# Recognition of a succinate dehydrogenase assembly factor by a nanobody

A single tyrosine stands among the leucines and acidic side chains of a largely helical site on succinate dehydrogenase assembly factor 2 from Rudaea sp. The binder is a 124-residue nanobody. All structures and binding effects described here come from computation, not laboratory measurement.

Target sequence: MRELDQLLGWWLDARYERAGTEAKAAFAELLEQPDPELWHWLQGHGAPSDVRWRAVIDEIRTRDHV

Starting nanobody: QVQLVESGGGLVQAGGSLRLSCAASRRISSFFKMAWFRQAPGKEREFVAKIDMVRGTTTYGDSVKGRFTISRDKGKNTVYLQMDSLKPEDTAVYYCAASLTRSSGFYPEEYDYWGQGTQVTVSS

A model of the two together, with the target as the first chain:
């Protein structure tokens, strides 16, 4: 799904290199999740139970409001 | 705009080695994956090797497994293909590619950016 690649690609480009070990691991785990789950969360229609995943998702959802 | 520039191709005798380089105009850590493909005359572009930029996992085509090694140097924004035990069948133009997608990475259409290619010729 191209829209998801763009959203996740933003975090990879803007955050991954300087992210801590916990956030890097969370991002890698999120990349393995099914597209419907990722889309659901990124549209604000729920949240993952994992607090680390939620933090990454929240950063992506607010990426233009820093 | 992203540029990928391959180098290191040339003429080598069978059993020899070459190392190809692919220099990127932006941080290679910003791609999901990078790969090498090759195309011999009259054939379709063939998957050679890929590296996942998030986990560092490498994957190889069956015909090159055990002989070729893909690697990266993030500081130089460069991906390498070390080619050992070269055979005449390895003769092709070798292309570097990079992807902004989470696709499998085995098919050329899954890649967003391509280099111009470097010729590798293996003589018997």
């Amino acid at each position: 799904m191209r829209e998801l690649d763009q959203l996740l690609g933003w975090w990879l480009d803007a955050r991954y290199e300087r992210a801590g070990t916990e956030a890097k691991a969370a991002f890698a785990e999120l990349l393995e999740q099914p597209d419907p789950e990722l889309w659901h969360w990124l549209q604000g229609h729920g949240a993952p139970s994992d607090v680390r995943w939620r933090a990454v998702i929240d950063e992506i959802r607010t990426r233009d409001h820093v | 705009q992203v540029q990928l520039v391959e180098s290191g191709g040339g003429l080598v005798q069978a059993g020899g080695s070459l190392r190809l380089s692919c220099a990127a105009s932006r941080r290679i850590s910003s791609f999901f994956k990078m790969a090498w493909f090759r195309q011999a005359p009259g054939k379709e572009r063939e998957f050679v090797a890929k590296i996942d930029m998030v986990r560092g996992t490498t994957t190889y085509g069956d015909s090159v497994k055990g002989r070729f090694t893909i690697s990266r140097d993030k500081g130089k924004n460069t991906v390498y293909l070390q080619m050992d035990s070269l055979k005449p069948e390895d003769t092709a133009v070798y292309y570097c590619a990079a992807s902004l997608t989470r696709s499998s990475g085995f098919y050329p259409e899954e890649y967003d950016y391509w280099g111009q290619g470097t010729q590798v010729t293996v003589s018997s």

Numbering is sequential along each chain and follows no antibody scheme. Mutations are always in the nanobody, and each mutant is compared with the baseline, the best design so far. Only a mutant that becomes the baseline passes on its mutations.

## 1. R102E

Arg102 in CDR3 forms salt bridges with target Asp5 and Asp35, hydrogen-bonds to Asp5 through its backbone, and lies against Leu8 and Leu31. The model suggests that R102E leaves affinity far lower than before. No reliable pose emerges, probably because glutamate brings a negative charge between two aspartates.

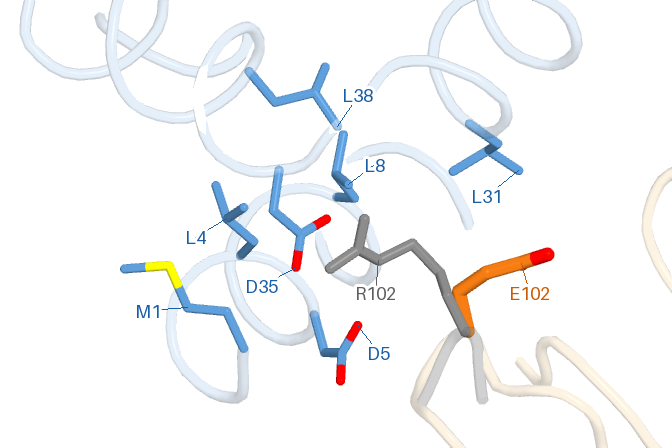
R102E overlaid on the baseline pose near target Asp5, Leu8, Leu31 and Asp35, with the old side chain gray, the new one orange and target residues blue. Only one of the repeated predictions is pictured each time, with dashes for its possible hydrogen bonds; the text counts only contacts that most of the models share.

## 2. F31T and D112G

Phe31 in CDR1 grazes target Leu12, while Asp112 in CDR3 pairs with target Arg2. Together, the mutations seem to diminish predicted affinity. Thr31 still grazes Leu12, Gly112 makes no steady contact, and binder Ser30 leaves target Asp13. Either the lost salt bridge or altered CDR1 support could be responsible.

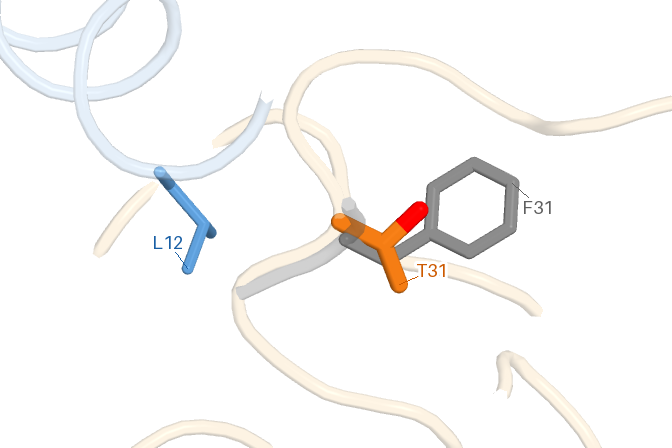
F31T beside target Leu12.

## 3. R27H and L100R

Arg27 in CDR1 forms salt bridges with target Asp13 and Glu17; Leu100 in CDR3 only brushes target Arg2 and Asp5. Relative to the baseline, modelled binding deteriorates. His27 hydrogen-bonds to Glu17, and Arg100 reaches target Gly9 and Asp13. Other contacts appear too, but binder Val54 and Thr101 lose their packing against target Tyr16 and Asp5, respectively, suggesting a costly rearrangement.

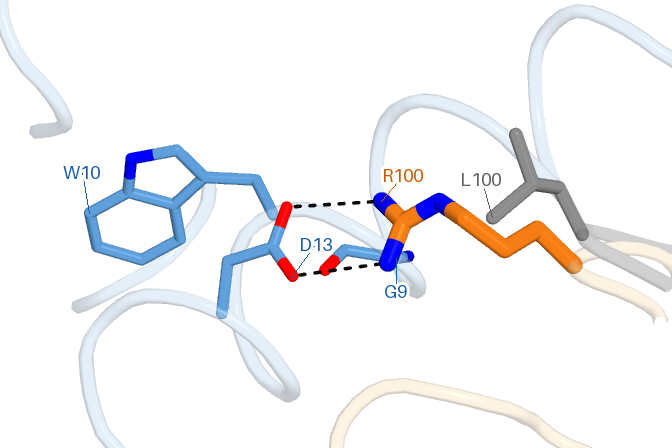
L100R with target Gly9, Trp10 and Asp13.

## 4. R55I and T101H

Arg55 in CDR2 pairs with target Glu32, and Thr101 in CDR3 rests against target Asp5. Versus the baseline, this mutant is predicted to bind worse. Ile55 merely skims target Ala28, while His101 adds hydrogen bonds to target Arg2 and Asp5. Extra bulk at 101 may be unwelcome, but the two effects cannot be separated.

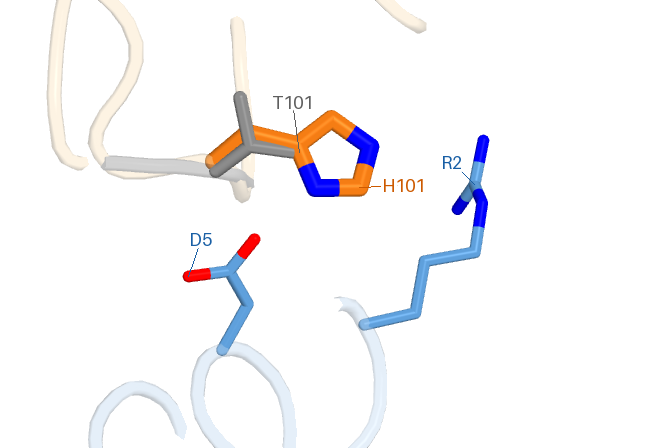
T101H with target Arg2 and Asp5.

## 5. F32I

Phe32 in CDR1 covers target Leu8, Gly9, Leu12 and Leu31. Next to the baseline, the F32I mutant is expected to bind far worse. It cannot be placed with confidence. A flat ring plausibly fits the opening that glycine leaves on the helix, which shorter, branched isoleucine cannot fill.

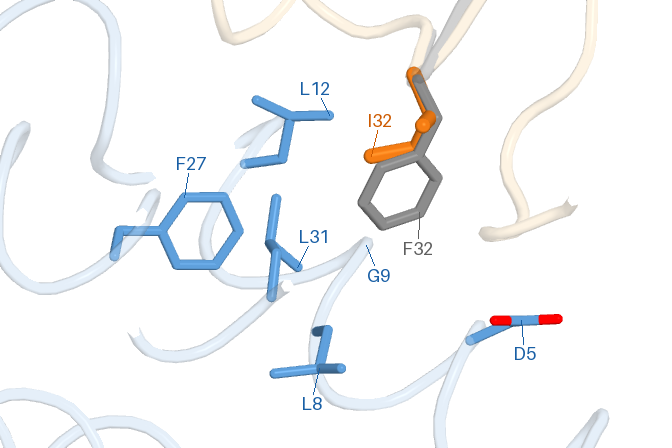
F32I overlaid on the baseline pose, with target Leu8, Gly9, Leu12 and Leu31.

## 6. V54S

Val54 in CDR2 nestles among target Tyr16, Phe27, Ala28 and Leu31, its backbone hydrogen-bonded to Tyr16. In summary, V54S is a large predicted setback. No dependable complex results; a small hydroxyl side chain probably serves this nonpolar patch poorly.

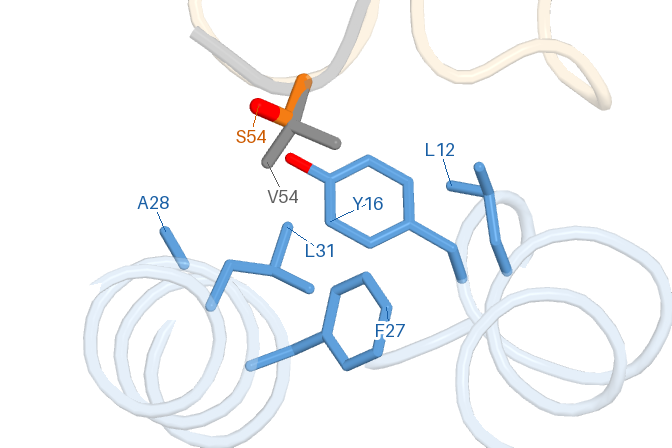
V54S overlaid on the baseline pose, with target Tyr16, Phe27, Ala28 and Leu31.

## 7. R27K and L100W

Besides its salt bridges, Arg27 hydrogen-bonds to the backbone of target Asp13; Leu100 hardly meets the target. The model suggests that these mutations leave affinity much lower than before. The pose becomes uncertain. Lysine keeps the charge without arginine's bonding geometry, and tryptophan adds bulk, so either could be at fault.

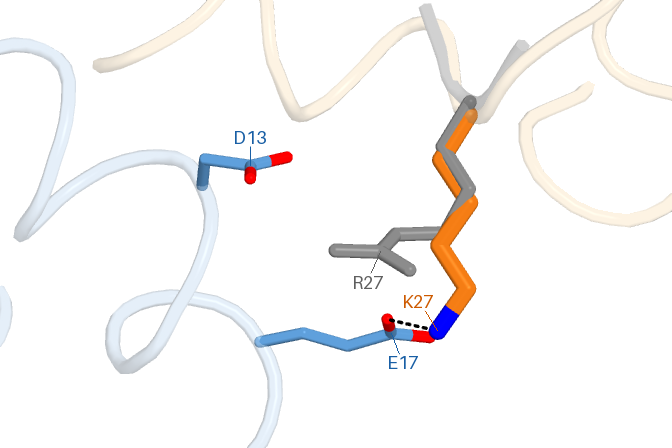
R27K with target Asp13 and Glu17.

## 8. S30H and R55M

Ser30 in CDR1 sits against target Asp13, and Arg55 pairs with target Glu32. The mutations seem to diminish computed affinity. His30 hydrogen-bonds to Asp13, which also gains a salt bridge from binder Arg26, while Met55 just reaches target Ala28. Added polar contacts evidently guarantee no gain, though neither mutation is tested alone.

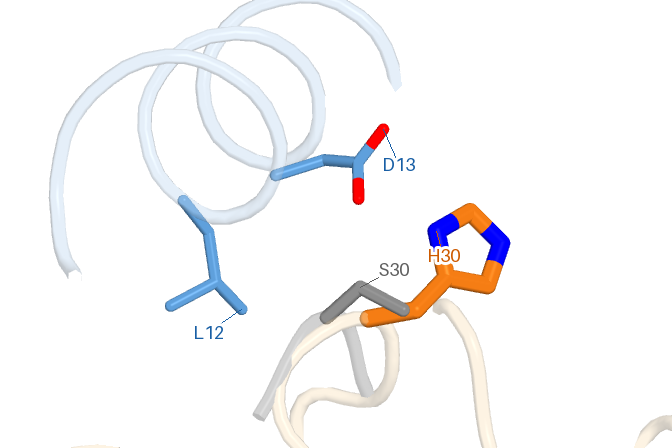
S30H with target Leu12 and Asp13.

## 9. L100G

Leu100 makes only glancing contact with target Arg2 and Asp5. Relative to the baseline, predicted binding deteriorates with L100G. Gly100 still brushes Asp5, so the contacts explain little. Leucine may help hold CDR3 in shape.

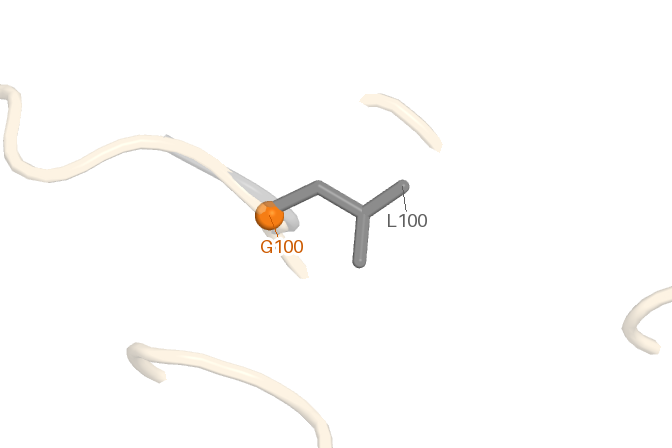
L100G, with no target residue close enough to draw.

## 10. S29Q

Ser29 in CDR1 lightly touches target Leu12 and Glu17. Versus the baseline, S29Q is predicted to bind better, and it is carried forward. Gln29 keeps the same faint contacts, while binder Val54 gains packing against Leu12. Any benefit therefore appears indirect.

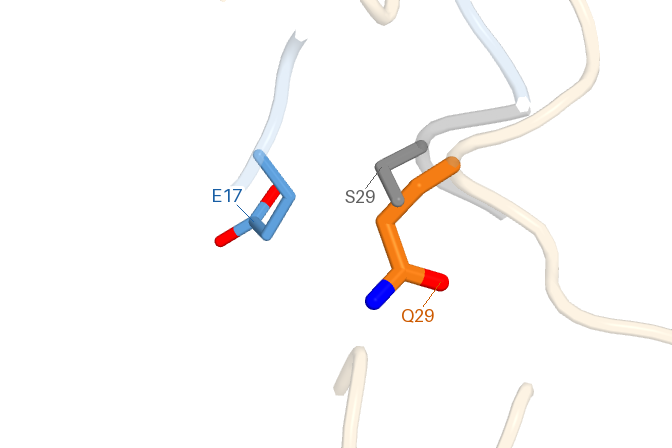
S29Q beside target Glu17.

## 11. V54I and D112K

Val54 now contacts target Leu12, Tyr16, Phe27, Ala28 and Leu31, and Asp112 pairs with target Arg2. Next to the baseline, this mutant is expected to bind far worse. No convincing pose is found. Isoleucine may crowd the patch, lysine may repel Arg2, or both.

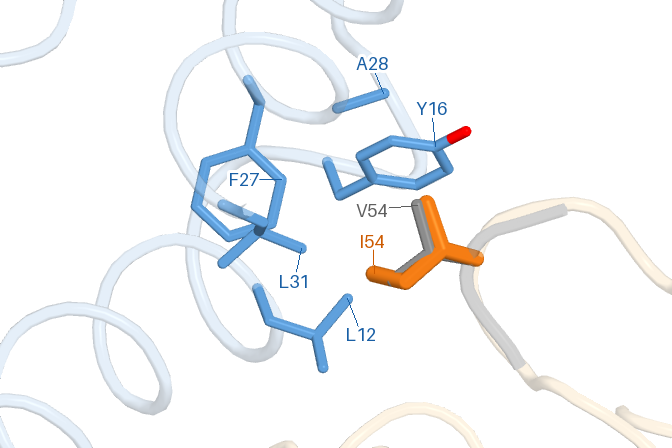
V54I with target Leu12, Tyr16, Phe27, Ala28 and Leu31.

## 12. T101I

Thr101 leans on target Asp5. The predicted verdict on T101I is a setback. Ile101 contacts both Arg2 and Asp5 of the target, but a larger, nonpolar group probably suits these charged neighbours poorly.

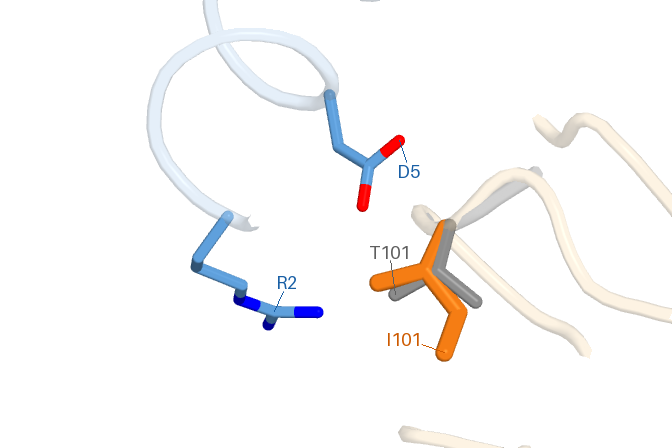
T101I with target Arg2 and Asp5.

## 13. S30E and F31Y

Ser30 adjoins target Asp13, and Phe31 grazes target Leu12. The model suggests that this pair leaves affinity far lower than before. No trustworthy pose remains. Repulsion between Glu30 and Asp13 is plausible, although the added hydroxyl of Tyr31 may contribute.

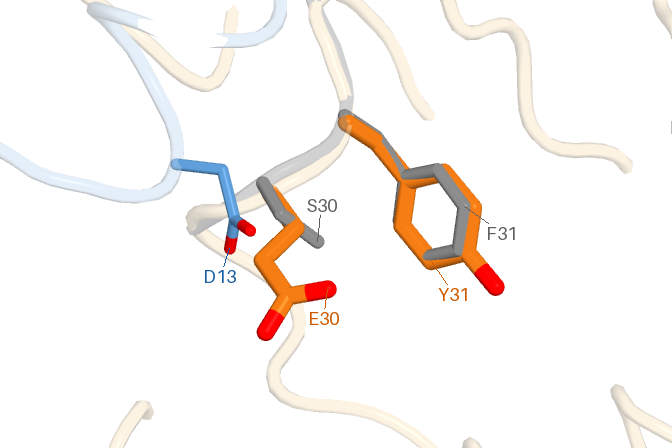
S30E and F31Y overlaid on the baseline pose near target Asp13.

## 14. S30P

Ser30 shares target Asp13 with binder Arg27. S30P seems to diminish predicted affinity sharply. Pro30 lies against target Leu12 and Asp13, but Arg27 loses both its salt bridge and its hydrogen bond to Asp13. Proline's constrained backbone may reshape CDR1.

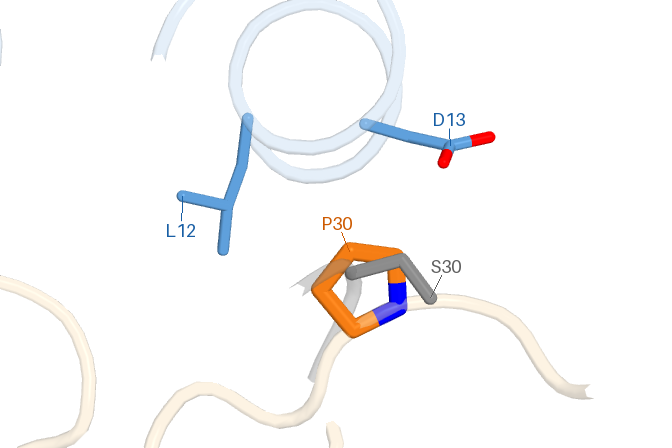
S30P with target Leu12 and Asp13.

## 15. R102M

Arg102 spans target Leu8 and Leu31 and pairs with Asp5 and Asp35. Relative to the baseline, modelled binding deteriorates greatly with R102M. The mutant has no reliable placement. Methionine offers a long nonpolar chain without charge, so this result and R102E together suggest that the cationic tip is needed.

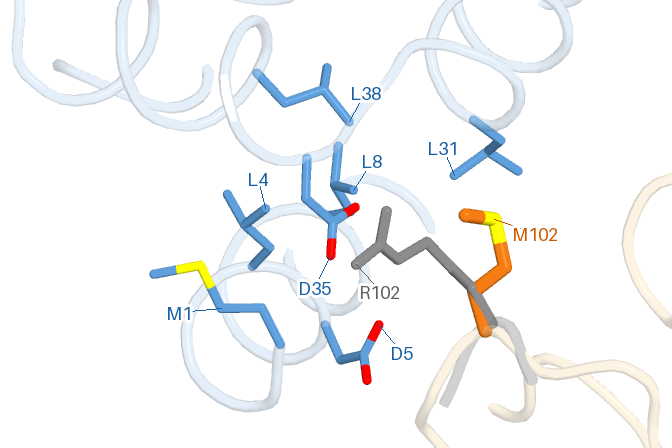
R102M overlaid on the baseline pose, with target Asp5, Leu8, Leu31 and Asp35.

## 16. R55G

Arg55 makes its salt bridge with target Glu32. Versus the baseline, R55G is predicted to bind better, and it joins S29Q. The backbone of Gly55 now hydrogen-bonds to target Tyr16, while binder Val54 gives up that bond and its contact with target Leu12. Glycine may permit a loop conformation less accessible to arginine, isoleucine or methionine, outweighing the lost salt bridge.

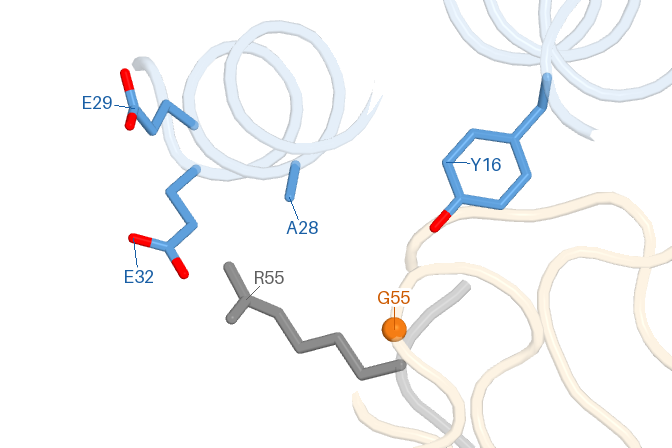
R55G with target Tyr16, Ala28, Glu29 and Glu32.

## 17. M53T and T101S

Met53 in CDR2 scarcely reaches target Tyr16, and Thr101 rests on target Asp5. Next to the baseline, this mutant is expected to bind better, and both mutations are kept. Thr53 settles against target Leu12, while Ser101 only brushes Asp5. New packing, relief of crowding or both may account for the gain.

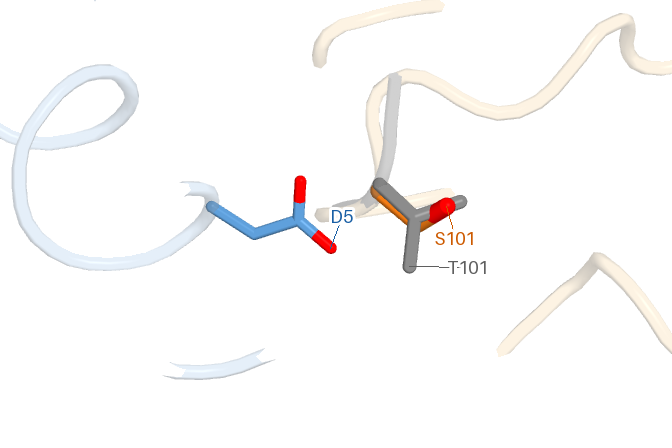
T101S beside target Asp5.

## 18. V54M

Val54 contacts target Tyr16, Phe27, Ala28 and Leu31. In summary, V54M is a predicted setback. Met54 keeps these partners and adds target Leu12. Target Glu17 gains bonds from binder Arg27 and Gln29 but loses packing from framework Lys74. The contacts give no clear explanation; compact valine may simply fit better.

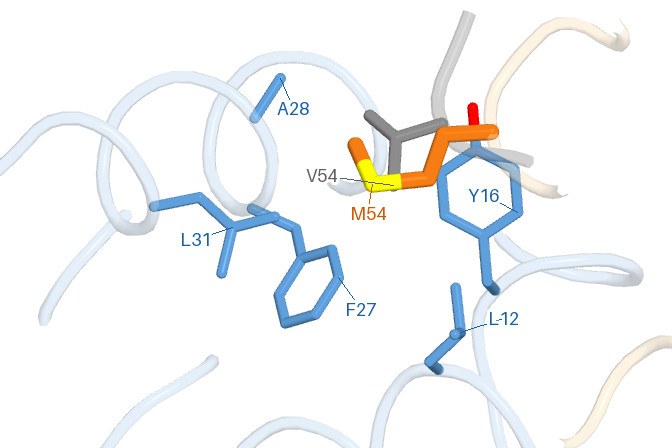
V54M with target Leu12, Tyr16, Phe27, Ala28 and Leu31.

## The resulting design and the target's preferences

The best design carries S29Q, M53T, R55G and T101S. It is predicted to bind far better than the starting nanobody, with a confidently modelled interface.

Final nanobody: QVQLVESGGGLVQAGGSLRLSCAASRRIQSFFKMAWFRQAPGKEREFVAKIDTVGGTTTYGDSVKGRFTISRDKGKNTVYLQMDSLKPEDTAVYYCAASLSRSSGFYPEEYDYWGQGTQVTVSS

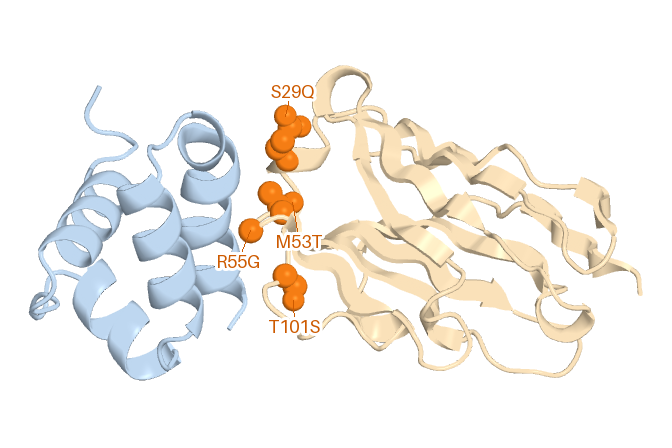
The final complex, with the target pale blue, the binder pale orange and side chains that differ from the start as orange spheres.

The predictions favor three anchors converging on target Leu31. Position 102 calls for arginine, whose charge meets target Asp5 and Asp35, with further contacts to Leu4, Leu8 and the Met1 backbone. Position 32 calls for an aromatic ring over target Gly9 and its flanking leucines. Position 54 calls for compact, nonpolar valine against target Tyr16, Phe27 and Ala28.

Around these anchors, the favored design places Arg27 and Ser30 at target Asp13, Thr53 at target Leu12, the Gly55 backbone at target Tyr16, and Lys74 in a salt bridge with target Glu17. Gln29, Leu100 and a small polar residue at 101 are also favored despite little direct contact, although the support for Thr53 and Ser101 is joint.

The predictions argue against removing the charge at 102, replacing the ring at 32, putting a polar or longer side chain at 54, introducing proline at 30 or adding bulk at 101. Acidic groups facing the target's aspartates also look unfavorable. At this site, fit and loop shape appear to matter more than additional contacts.